# Mutations in a minibinder against the Bacillus exosporium leader peptide

The target is the exosporium leader peptide from Bacillus.

Target sequence: MTGPTGATGATGMTGLGVTPAFGMLNTDPVTDIPAVTDTNIDFTVTGPFSGVILSTADNSITVGSTGVYAVTFSTGVSVFGEDSGILIINFTINDTVNFLSQIRIDLDQGNRIMVSKIVLLSLNQGDVLRVLIRLSSGPVSFGDASFVVEKVG

Starting binder sequence: MRIEDRLQYDSEGNLVKIRHILYPSEDYTLVYLLYVVWDPETKKFVGKSGQFIKYDKKTKTNELLKKLKPEDMKGLPLN

Structure prediction before any mutation:
């Protein structure tokens, strides 16, 4: 069972005008997951967080304040067997695809790579972020994935 | 039957083997994707969890057929 992690206590206002807000969701380490088109990535592990809501049940991070967030997704990607594969991943904001977050991977058989992308997103209080597999073609698996948000302004 | 392995360490420092056991046929490949953990006392990998998957060669899609528990791994080559 994934227990609560990270500090959720009151965050005092600093003199610099940015209230800390951050959070992280991960897949279970060392588990490869077959990629399926039009599915949200299933996160089972919460990391440290403050000022956001993490939900493994809904595979989402909900931001608690309006601002600009650095949003990062990273994952290992591999193919198995003798075919090549294609994987396309995007963030969604309130179930709408954000196209600037797109990661496209084309892999030959027998290869494994680690990919990462960070984008800055202007988000409103209550916006819900998920990571969507938009397309999976071929015998593609992913794993060791991490989804992180951090308010930067 | 074909086996593809990757070794890794989990978050607790245990040695783990991620094993794909592939059973290809003309139209599809059945795959046991296994998470097995090294037991230093017995010097063997022990099954912890896994997935039984169908990869359809025509549509190039994966389908999860079953999540595997240790008892489901009896008779599979873990070592």
């Amino acid at each position: 069972m994934t227990g609560p992690t990270g500090a959720t206590g009151a965050t005092g206002m600093t003199g610099l005008g940015v209230t800390p807000a951050f959070g992280m969701l991960n897949t279970d380490p060392v588990t490869d997951i077959p990629a399926v088109t039009d599915t949200n990535i299933d996160f089972t592990v919460t990391g440290p967080f403050s000022g956001v809501i993490l939900s493994t049940a809904d595979n989402s991070i909900t931001v608690g304040s309006t601002g600009v967030y650095a949003v990062t997704f990273s994952t290992g990607v591999s193919v198995f067997g003798e075919d090549s594969g294609i994987l396309i991943i995007n963030f969604t904001i309130n179930d709408t695809v954000n196209f600037l977050s797109q990661i496209r991977i084309d892999l030959d058989q027998g290869n494994r790579i680690m990919v990462s992308k960070i984008v800055l997103l202007s988000l409103n209080q209550g916006d819900v972020l998920r990571v969507l597999i938009r397309l999976s073609s071929g015998p593609v698996s992913f794993g060791d994935a991490s989804f992180v948000v951090e308010k930067v302004g | 039957m074909r086996i593809e392995d990757r070794l890794q360490y989990d978050s607790e420092g245990n040695l783990v083997k991620i094993r794909h056991i592939l059973y290809p046929s003309e139209d599809y490949t059945l795959v046991y994707l296994l998470y097995v953990v090294w037991d230093p006392e017995t010097k063997k990998f022990v099954g912890k969890s896994g997935q039984f998957i169908k990869y359809d060669k025509k549509t190039k899609t994966n389908e999860l057929l079953k999540k595997l528990k240790p008892e489901d791994m009896k008779g599979l080559p873990l070592n």

All structures and effects on binding described here are computed from a model of the interface, and none is measured.

## Trial 1: Val16Ile and Ile18His

In short, Val16Ile with Ile18His is predicted to bind worse than the starting design, which remains the template. Both original side chains, on binder strand 2, touch target Val30, and Ile18 also meets target Asp32. The variant cannot be placed reliably on the target, so its contacts offer no explanation.

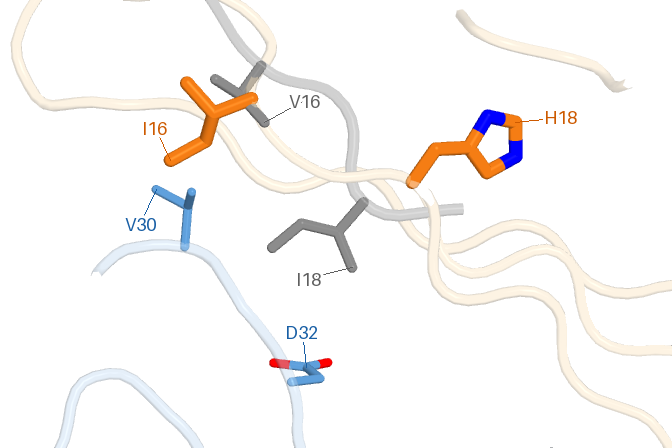
Val16Ile and Ile18His overlaid on the template's pose, with old side chains in gray, new ones in orange, and target Val30 and Asp32 in blue. The close-ups each come from a single predicted structure, whose polar contacts are dashed; the description keeps to bonds found in a majority of the models.

## Trial 2: Tyr35Ser

Once Tyr35Ser is included, the binder is expected to outbind the template by a wide margin. On strand 3, tyrosine rests against target Val30, whereas serine hydrogen-bonds to that residue's backbone. Other contacts shift, with binder His20 gaining a hydrogen bond to target Asp32 and binder Lys48 a salt bridge to target Asp28. The smaller side chain probably lets this target loop settle closer. The variant becomes the template.

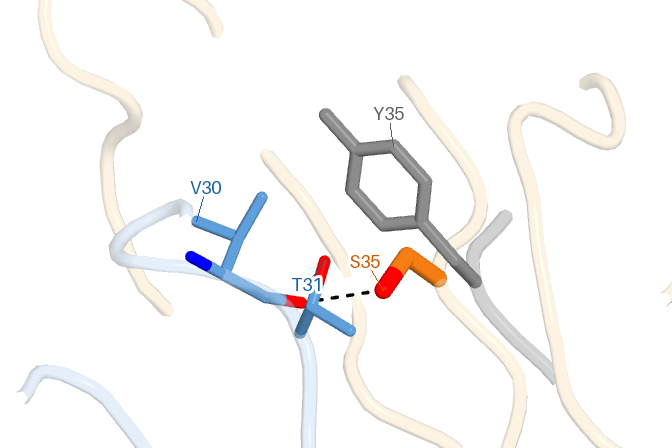
Tyr35Ser beside target Val30 and Thr31.

## Trial 3: Val16Met and Leu33Met

The predicted consequence of Val16Met with Leu33Met is preserved binding. Binder Met16 keeps the contact with target Val30, while Met33, on strand 3, retains target Pro34 and also reaches Phe80 and Ser141. Longer nonpolar side chains seem tolerated but bring no net gain, and the template is unchanged.

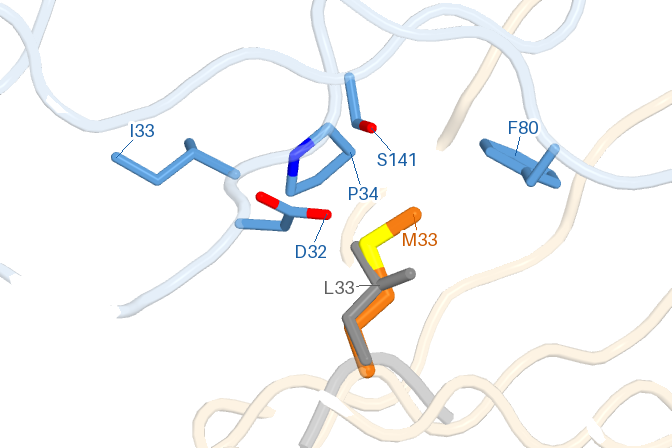
Leu33Met with target Pro34, Phe80 and Ser141.

## Trial 4: Glu4Ser

With Glu4Ser in place, modelled binding is about as good as the template's. The strand 1 glutamate hydrogen-bonds to the backbone of target Gly81, while serine finds no lasting partner. That bond appears dispensable, and the mutation is not carried forward.

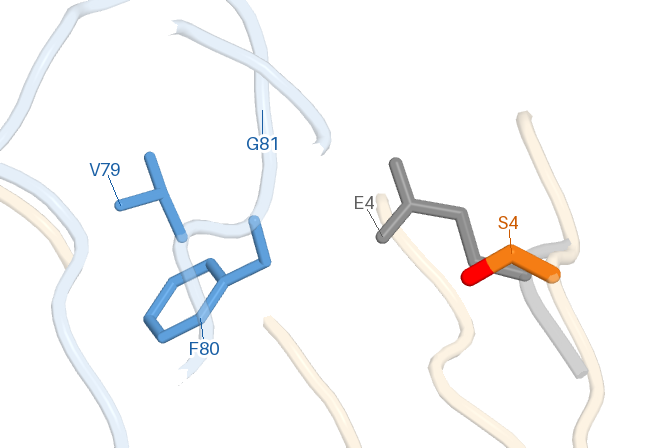
Glu4Ser near target Val79, Phe80 and Gly81.

## Trial 5: Val16Glu and Lys67Tyr

For Val16Glu with Lys67Tyr, the prediction is worse binding. Binder Glu16 still touches target Val30, but sets a charge beside a nonpolar side chain. On strand 5, Tyr67 gives up the lysine's salt bridge to target Asp42 and forms no stable replacement. Either change could be responsible, and neither is kept.

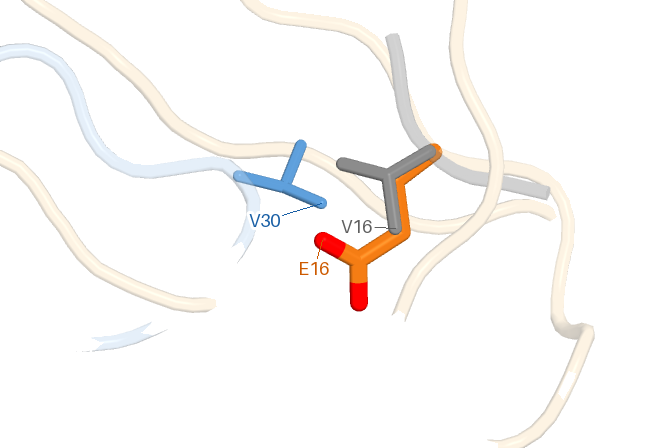
Val16Glu beside target Val30.

## Trial 6: Val16Ile and Tyr55Phe

A binder carrying Val16Ile and Tyr55Phe is expected to underperform the template. Binder Ile16 maintains contact with target Val30. On strand 4, Phe55 stays against target Gly138 and Pro139 but loses the tyrosine's contact with target Phe80 and its hydrogen bond to Asp83. The missing hydroxyl is a plausible cause, although Val16Ile, also present in trial 1, may contribute. The template stands.

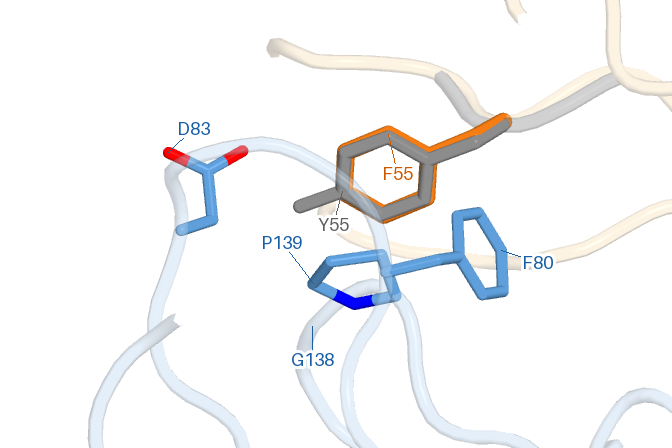
Tyr55Phe with target Phe80, Asp83, Gly138 and Pro139.

## Trial 7: Gln51Tyr

The computed effect of Gln51Tyr is strengthened binding. The strand 4 glutamine hydrogen-bonds to the backbone of target Asp32 and touches target Pro34. Tyrosine instead lies along target Thr31, Ile33 and Pro34. Covering this largely nonpolar stretch with a ring seems worth more than the lost bond, and the mutation joins the template.

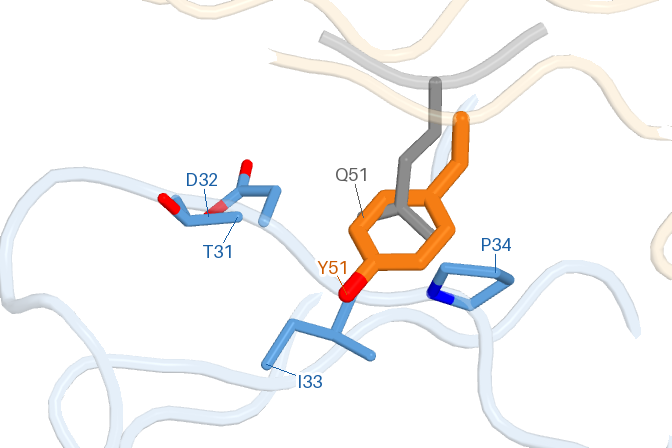
Gln51Tyr beside the target loop from Thr31 to Pro34.

## Trial 8: Leu64Ile

With Leu64Ile, the binder is predicted to engage the target about as well as the template does. Leucine, on strand 5, has no consistent target contact, while isoleucine reaches target Pro34 and Val36. Binder Tyr51 meanwhile loses touch with target Thr31, which may offset the gain. The template keeps leucine.

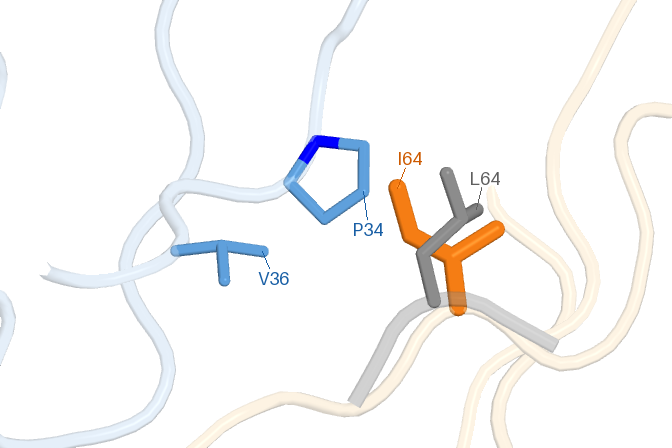
Leu64Ile near target Pro34 and Val36.

## Trial 9: Asn62Leu

In brief, Asn62Leu gives no predicted change in binding. The strand 5 asparagine hydrogen-bonds to the backbones of target Ala35 and Val140. Leucine cannot form these bonds and leans against target Pro34 and Phe80. Nonpolar contact apparently compensates for the polar loss, and the template stays as it is.

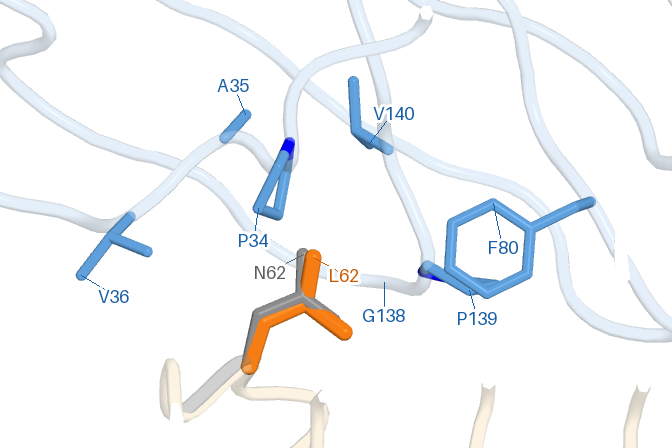
Asn62Leu among target Pro34, Ala35, Phe80 and Val140.

## Trial 10: Arg6Tyr

When Arg6Tyr is included, computed binding tracks the template closely. The strand 1 arginine forms a salt bridge with target Asp32 but also lies against the like-charged target Arg112. Tyrosine keeps the latter contact while removing both attraction and repulsion, which may roughly cancel. Arginine is retained.

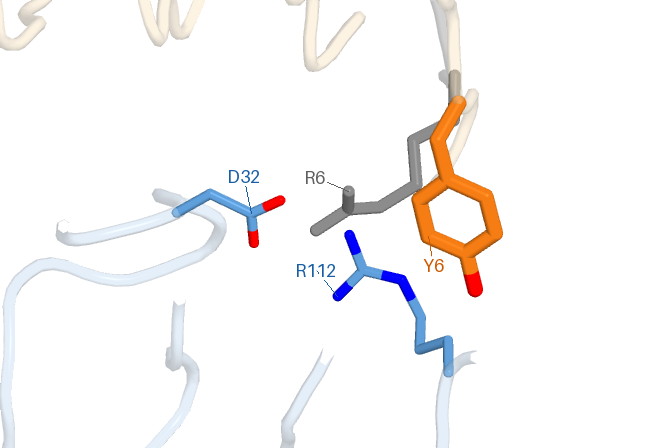
Arg6Tyr with target Asp32 and Arg112.

## Trial 11: Arg2Lys and Gln8Glu

Arg2Lys and Gln8Glu together result in stronger predicted binding. On strand 1, Lys2 preserves the salt bridge to target Glu82. Binder Glu8 still touches target Val30, but exchanges a hydrogen bond to the backbone of target Pro29 for a salt bridge with target Arg112. This pairing may outweigh the nearby negative charge of target Asp144, although neither mutation is tested alone. Both enter the template.

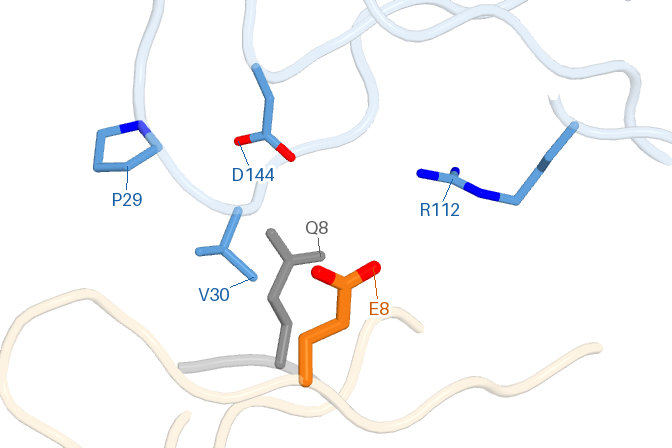
Gln8Glu with target Pro29, Val30, Arg112 and Asp144.

## Trial 12: Ile18Val and Asn62His

With Ile18Val and Asn62His in place, modelled binding is far worse than the template's. Binder Val18 still meets target Val30 and Asp32 with a shorter side chain. Binder His62 keeps the backbone hydrogen bond to target Ala35, loses the one to Val140, and presses against target Phe80, Pro139 and Val140. Since leucine is tolerated here, the lost bond alone is an unlikely explanation. A poorly fitting ring or looser packing at binder position 18 could matter, and both mutations are dropped.

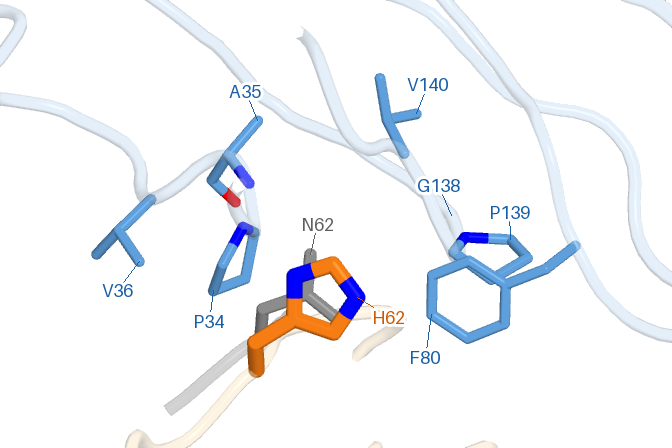
Asn62His among target Ala35, Phe80, Pro139 and Val140.

## Trial 13: Tyr51Glu

For Tyr51Glu, the prediction is much worse binding. Glutamate touches target Pro34 but no longer Ile33. It covers less of the loop and probably brings an unfavorable negative charge near target Asp32. The template keeps tyrosine.

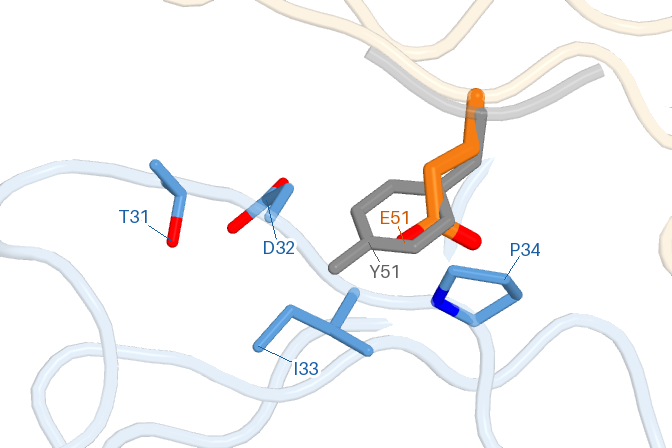
Tyr51Glu beside target Thr31, Asp32, Ile33 and Pro34.

## Trial 14: His20Arg and Lys60Arg

A binder carrying His20Arg and Lys60Arg is expected to match the template. On strand 2, Arg20 turns a hydrogen bond with target Asp32 into a salt bridge and adds hydrogen bonds to target Ser78, Val79 and Ser141. On strand 5, Arg60 keeps the backbone pairing with target Gly138 and adds polar contacts, including a salt bridge to target Asp83. However, binder Arg6 loses its bridge to target Asp32. Competition for that aspartate and the cost of stripping water from charged groups may absorb the gains. Neither mutation is kept.

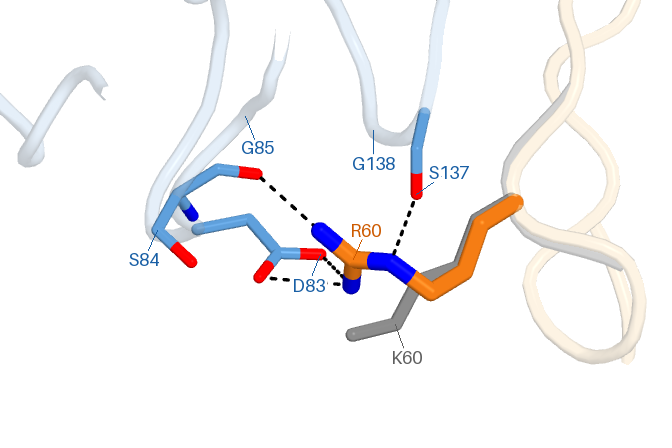
Lys60Arg with target Asp83, Ser84, Ser137 and Gly138.

## Trial 15: Ser35Trp

The modelled consequence of Ser35Trp is greatly weakened binding. Tryptophan loses the serine's hydrogen bond to the backbone of target Val30 and only grazes target Val30 and Thr31. Binder Lys48 also loses its bond to the backbone of target Pro29. As with the original tyrosine, a bulky ring seems to hold the loop away, so serine stays.

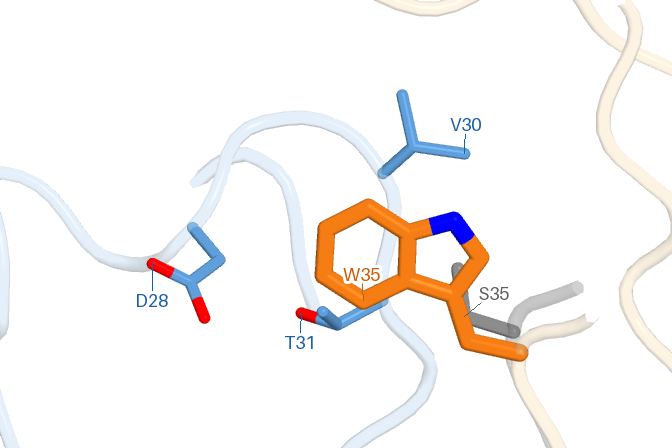
Ser35Trp near target Asp28, Val30 and Thr31.

## Trial 16: Tyr51Gly

With Tyr51Gly in place, the target is predicted to be bound less well than by the template. Glycine gives up the contacts with target Ile33 and Pro34, and binder Leu33 parts from target Phe80. The penalty is smaller than with glutamate, suggesting that a negative charge here costs more than an absent side chain. The template is unchanged.

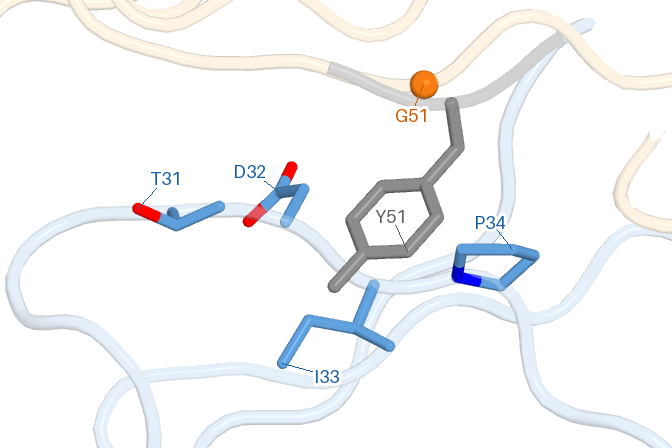
Tyr51Gly beside the target loop from Thr31 to Pro34.

## What the predictions favor

The best design carries Arg2Lys, Gln8Glu, Tyr35Ser and Gln51Tyr, and is predicted to bind far better than the starting design.

Final sequence: MKIEDRLEYDSEGNLVKIRHILYPSEDYTLVYLLSVVWDPETKKFVGKSGYFIKYDKKTKTNELLKKLKPEDMKGLPLN

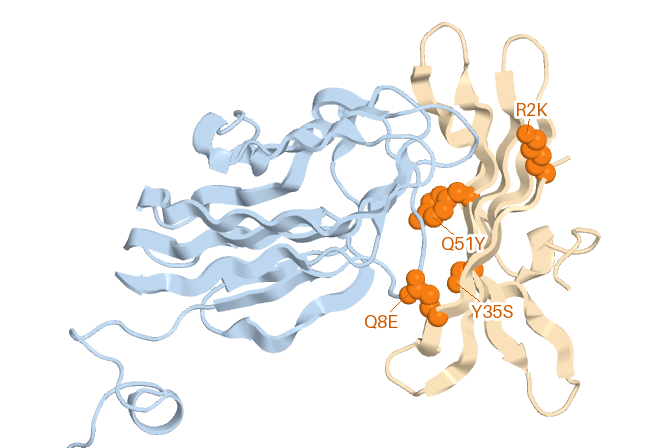
The final complex, with the target in pale blue, the binder in pale orange, and side chains that differ from the start as orange spheres.

The clearest preferences lie along the target loop from Val30 to Pro34. The predictions favor a small hydrogen-bonding side chain at binder position 35 and an aromatic ring at position 51. They also favor Glu8 together with Lys2, opposite target Arg112 and Glu82 respectively.

Paired mutations give less certain support for keeping the binder's nonpolar Val16 and Ile18 against target Val30, its Tyr55 hydroxyl on target Asp83, and its Lys67 beside target Asp42. Binder position 62 accepts asparagine or leucine. The mutations tried at binder positions 4, 6, 20, 33, 60 and 64 leave predicted binding about level, even when they add contacts.

The predictions argue most directly against bulky rings at binder position 35 and against glutamate or glycine at position 51. They also strongly disfavor combining Val18 with His62.